# An antibody Fv modelled against the LRP12 CUB domain

The binder covered a surface of strands and loops on the CUB domain of mouse low-density lipoprotein receptor-related protein 12, where basic side chains lay among leucines, valines and aromatic rings. All structures and effects on binding were computed, and none was tested experimentally.

Target: CGQWLKYFYGTFNSPNYPDFYPPGSNCTWLIDTGDHRKVILRFTDFKLDGTGYGDYVKIYDGLEENPRKLLRVLTAFDSHAPLTVVSSSGQIRVHFCADKVNAARGFNATYQVD

Starting design: VH: EVKLEESGGGLVQPGGSMKLSCAASGFIVSLFNMDWVRQSPEKGLEWVAEIADDESPYAIHYAESVKGRFTVSRDDSKSSVYLQMNSLRAEDTGIYYCSGPVAEYWGQGTLVTVSA VL: QVVLTQSPGIMSASPGEKVTITCSASSSVDYIYWFQQKPGTSPKLWIYSTSNLASGVPARFRGSGSGTSYSLTISRMEAEDAATYYCQQLSDDSITFGGGTKLEIK

Residues were numbered sequentially along each chain, without an antibody numbering scheme. Each variant was built on and compared with the incumbent, the best design up to that point.

## 1. Heavy-chain 31 and light-chain 90

Histidine in place of heavy-chain Leu31, with lysine in place of light-chain Leu90, improved predicted binding, and both were retained. The histidine, in CDR-H1, kept leucine's contact with target Tyr56 and backbone hydrogen bond to Lys58, and also reached Gly54. The lysine, in CDR-L3, lay against target Arg68 as leucine had. Neither change could be credited alone.

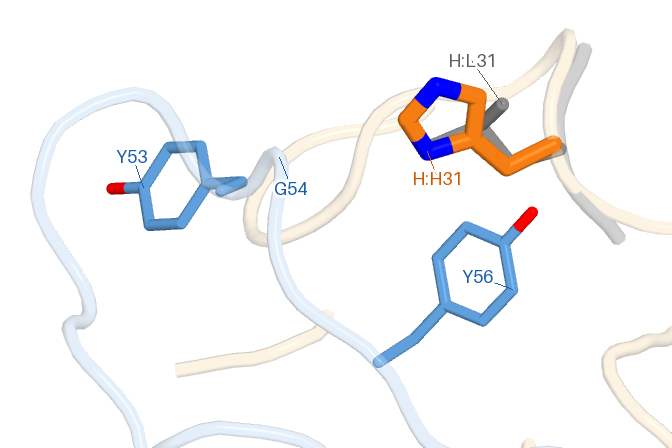
Histidine (orange) in place of heavy-chain Leu31 (gray), with target Tyr53, Gly54 and Tyr56 (blue). The close-ups each come from a single predicted structure, whose polar contacts are dashed; the text counts only contacts that most of the models share.

## 2. Light-chain 33 and 94

With alanine in place of light-chain Tyr33 and tyrosine in place of light-chain Ser94, predicted affinity fell sharply. CDR-L1 lost its hydrogen bond to the backbone of target Leu70, while the new tyrosine, like serine, only grazed target Arg68. Removing Tyr33 seemed the likelier cause, but was not tested separately.

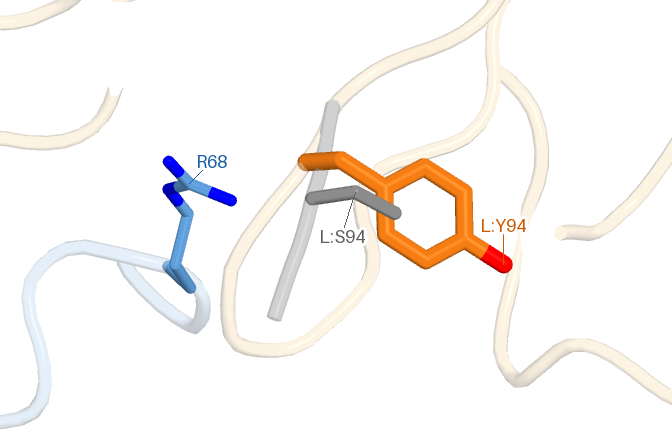
Tyrosine in place of light-chain Ser94, with target Arg68.

## 3. Heavy-chain 31 and 32

In the variant with phenylalanine in place of heavy-chain His31 and tyrosine in place of heavy-chain Phe32, the modelled hold was far weaker. The original pair had covered target Gly54, Tyr56, Lys58 and Val73. The variant could not be positioned reliably, so crowding by the larger rings remained conjecture.

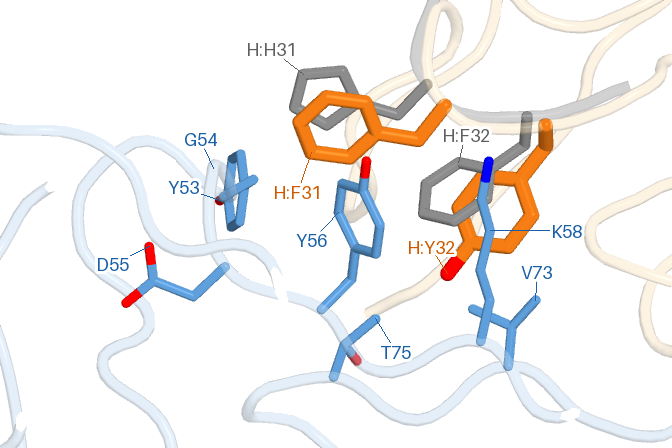
Heavy-chain Phe31 and Tyr32 overlaid on the incumbent's pose, with target Gly54, Tyr56, Lys58 and Val73.

## 4. Light-chain 30

Leucine in place of light-chain Asp30 worsened predicted binding. It still touched target Lys69 but could not form aspartate's salt bridge, and two neighbouring CDR-L1 tyrosines lost hydrogen bonds to the target backbone. The charge pair probably helped align these loops.

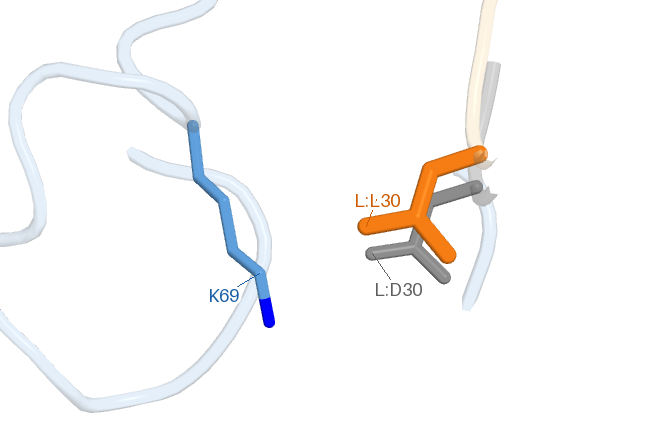
Leucine in place of light-chain Asp30, with target Lys69.

## 5. Heavy-chain 102

With alanine in place of heavy-chain Val102, computed affinity rose, giving a new incumbent. This CDR-H3 position still met target Leu70, while heavy-chain Asn33 gained contact with target Pro67 and light-chain Tyr31 with target Ser88. The smaller side chain may have let surrounding loops settle closer.

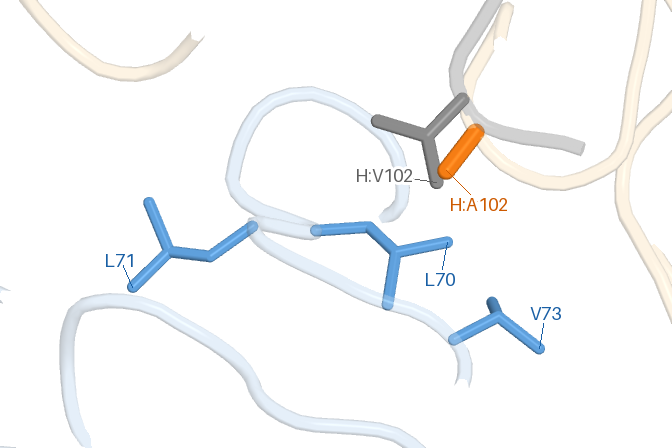
Alanine in place of heavy-chain Val102, with target Leu70, Leu71 and Val73.

## 6. Heavy-chain 31 and light-chain 90

In the variant with valine in place of heavy-chain His31 and aspartate in place of light-chain Lys90, the predicted hold was much weaker. Aspartate might have seemed suited to target Arg68, while valine removed the ring that had met target Gly54 and Tyr56. No dependable model of the complex emerged to explain the result.

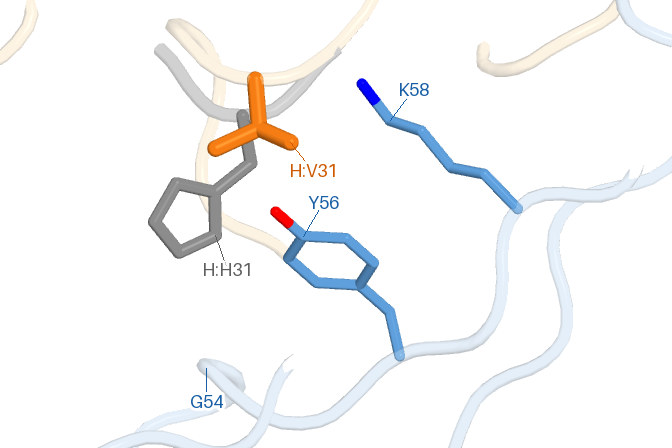
Valine in place of heavy-chain His31, with target Gly54, Tyr56 and Lys58.

## 7. Heavy-chain 26 and 32

Alanine in place of heavy-chain Gly26, with tyrosine in place of heavy-chain Phe32, left predicted binding about the same, and neither was kept. Alanine rested against target Tyr53 and Phe77, which glycine had scarcely reached. Tyrosine preserved phenylalanine's contacts with target Tyr56, Lys58 and Val73.

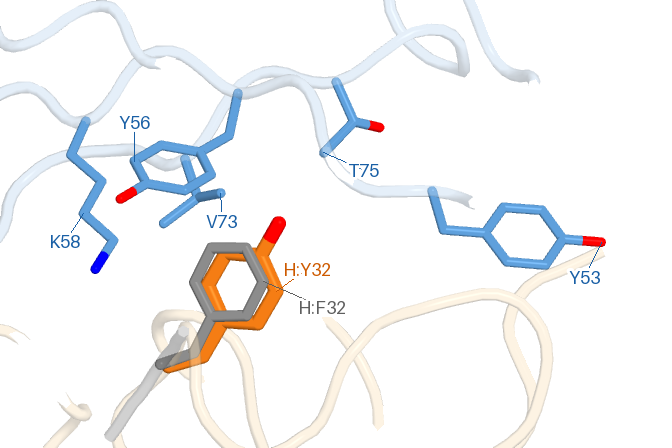
Tyrosine in place of heavy-chain Phe32, with target Tyr53, Tyr56, Lys58 and Val73.

## 8. Light-chain 31 and 49

With serine in place of light-chain Tyr31 and valine in place of light-chain Ser49, expected affinity stayed roughly level, and the incumbent stood. Serine gave up the ring's contacts with target Asp61, Leu71 and Ser88, while valine, in CDR-L2, settled against that same leucine. Either this hydrophobic contact compensated, or the ring had contributed little.

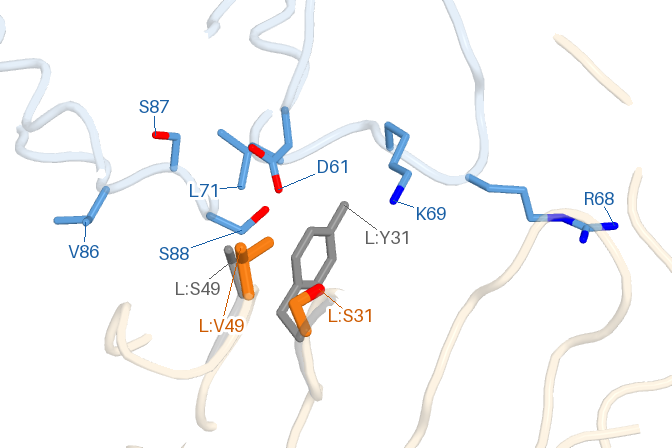
The new light-chain Ser31 and Val49, with target Asp61, Leu71, Val86 and Ser88.

## 9. Heavy-chain 102 and light-chain 49

In the variant with leucine in place of heavy-chain Ala102 and asparagine in place of light-chain Ser49, the modelled hold was weaker. Leucine extended beyond target Leu70 to Arg72 and Val73, and asparagine hydrogen-bonded to the backbone of target Val86. However, both contacts gained in variant 5 disappeared and heavy-chain Pro101 left target Val73, suggesting that added bulk displaced neighbouring residues.

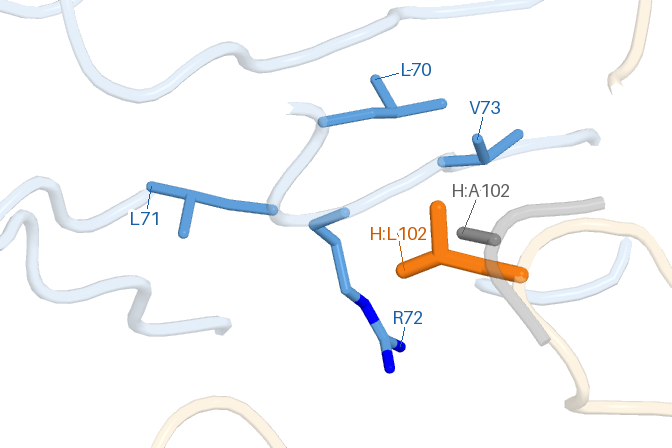
Leucine in place of heavy-chain Ala102, with target Leu70, Arg72 and Val73.

## 10. Heavy-chain 26 and 32

Leucines in place of heavy-chain Gly26 and Phe32 worsened predicted binding. The first engaged target Tyr53 and Phe77, but the second lost target Tyr56 and Lys58 and only brushed Val73. A branched side chain apparently substituted poorly for the flat ring, although the changes were not separated.

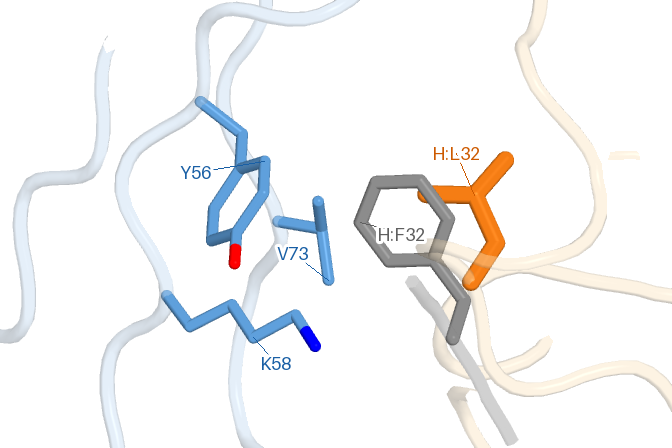
Leucine in place of heavy-chain Phe32, with target Tyr56, Lys58 and Val73.

## 11. Heavy-chain 32

With tyrosine alone in place of heavy-chain Phe32, computed affinity dropped. The ring lost target Tyr56, and CDR-H3 lost contacts with target Leu70 and Val73. The added hydroxyl may have fitted poorly, a cost that heavy-chain Ala26 had apparently offset in variant 7.

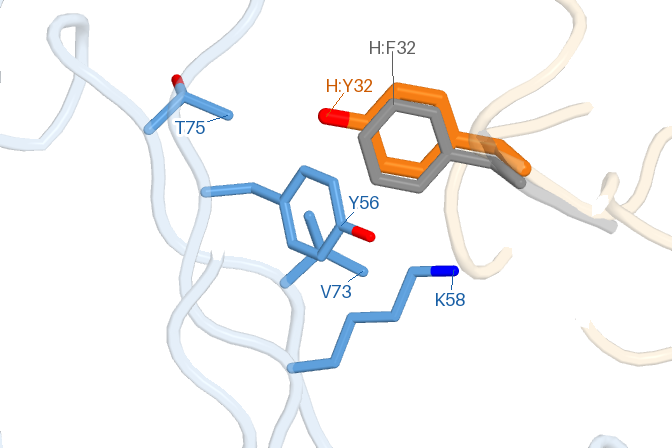
Tyrosine in place of heavy-chain Phe32, with target Tyr56, Lys58, Val73 and Thr75.

## 12. Heavy-chain 32 and 101

In the variant with histidine in place of heavy-chain Phe32 and leucine in place of heavy-chain Pro101, the predicted hold was stronger, and both changes were carried forward. Histidine kept target Tyr56 and Lys58 but released Val73, which leucine contacted as proline had. Heavy-chain Ala102 also reached target Arg72. The smaller ring and larger aliphatic side chain may have shared this patch more comfortably.

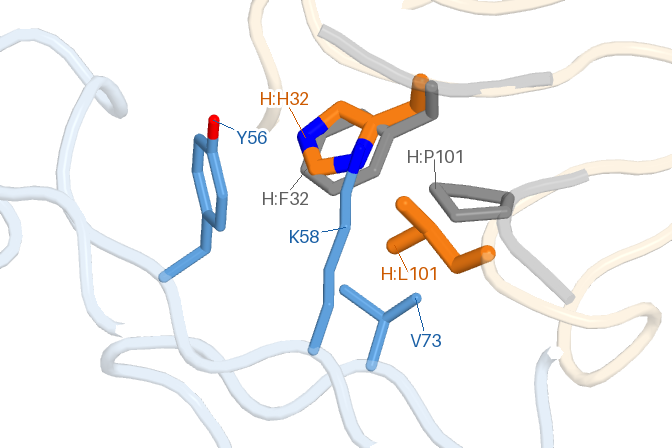
The new heavy-chain His32 and Leu101, with target Tyr56, Lys58 and Val73.

## 13. Heavy-chain 56

Phenylalanine in place of heavy-chain Ser56 made little difference to predicted binding and was not retained. The CDR-H2 ring lay against target Glu65 and Pro67, which serine had hardly touched. Covering this partly charged loop with a hydrophobic group apparently offered little.

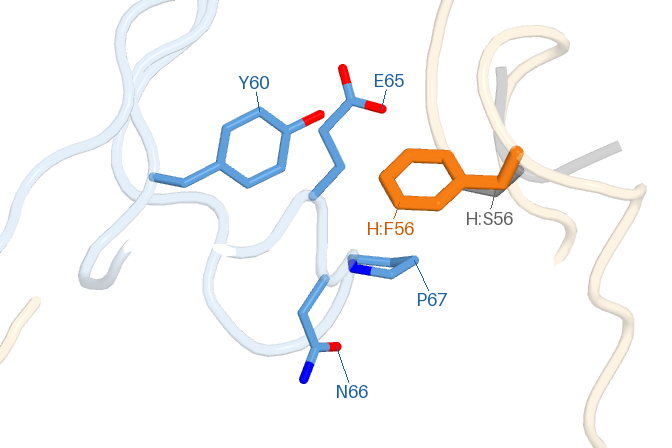
Phenylalanine in place of heavy-chain Ser56, with target Glu65 and Pro67.

## 14. Heavy-chain 102 and light-chain 90

With leucine in place of heavy-chain Ala102 and glutamine in place of light-chain Lys90, expected affinity fell steeply. The new leucine spread from target Leu70 through Val73, while heavy-chain Leu101 lost its contact with that valine, echoing variant 9. Glutamine largely withdrew from target Arg68, so either change could have contributed.

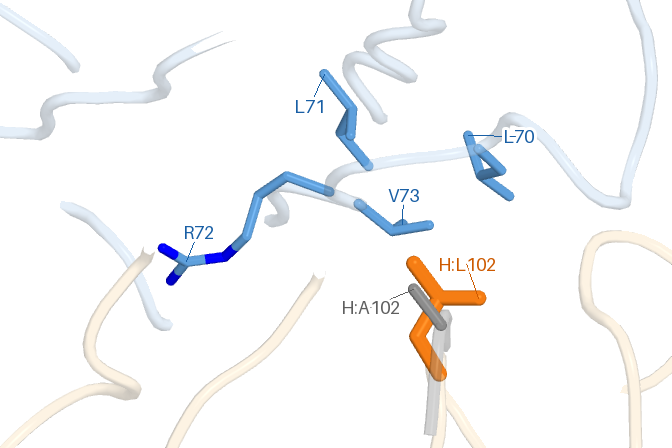
Leucine in place of heavy-chain Ala102, with target Leu70 through Val73.

## 15. Heavy-chain 55

In the variant with asparagine in place of heavy-chain Glu55, the modelled hold was essentially unchanged, and the incumbent remained. Asparagine removed a like charge near target Glu65 and hydrogen-bonded to target Tyr56, but lost contact with target His95. These effects may have cancelled.

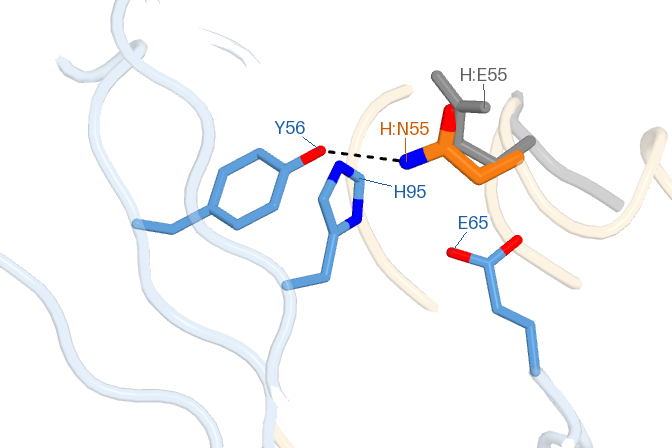
Asparagine in place of heavy-chain Glu55, with target Tyr56, Glu65 and His95.

## The resulting design and the target's preferences

Variant 12 was the best overall, with far better predicted binding than the start. It carried heavy-chain His31, His32, Leu101 and Ala102, and light-chain Lys90.

Final design: VH: EVKLEESGGGLVQPGGSMKLSCAASGFIVSHHNMDWVRQSPEKGLEWVAEIADDESPYAIHYAESVKGRFTVSRDDSKSSVYLQMNSLRAEDTGIYYCSGLAAEYWGQGTLVTVSA VL: QVVLTQSPGIMSASPGEKVTITCSASSSVDYIYWFQQKPGTSPKLWIYSTSNLASGVPARFRGSGSGTSYSLTISRMEAEDAATYYCQQKSDDSITFGGGTKLEIK

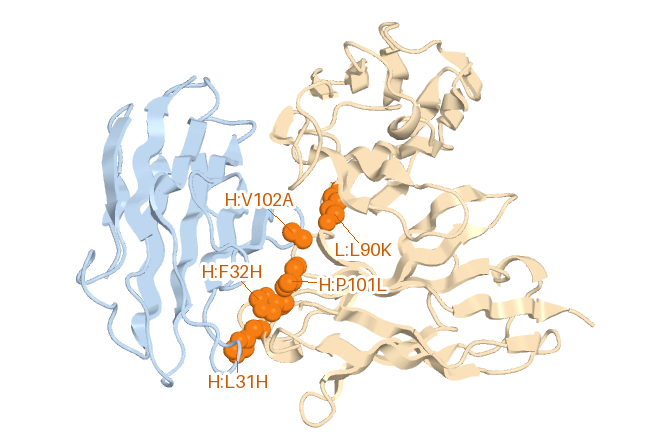
The final complex, with the target pale blue, the binder pale orange and changed side chains as orange spheres.

The predictions favored a binder that met the target's basic residues with acids. Heavy-chain Glu50, Asp53 and Glu104 paired with target Arg68, Lys58 and Arg72, respectively, and light-chain Asp30 with target Lys69, although only the last pair was probed. They also favored compact rings at heavy-chain 31 and 32 against target Tyr56, and leucine at heavy-chain 101 beside a small residue at 102. In the light chain, the preferred designs kept tyrosine at 33 for its hydrogen bond and lysine at 90 alongside target Arg68. Of the retained changes, only heavy-chain Ala102 was assessed alone.

The models argued against removing the light-chain Asp30 charge or introducing tyrosine alone at heavy-chain 32. Paired changes also cautioned against leucine at heavy-chain 32 or 102, and aspartate or glutamine at light-chain 90. Additional contact did not by itself improve predicted binding, particularly where neighbouring residues lost theirs.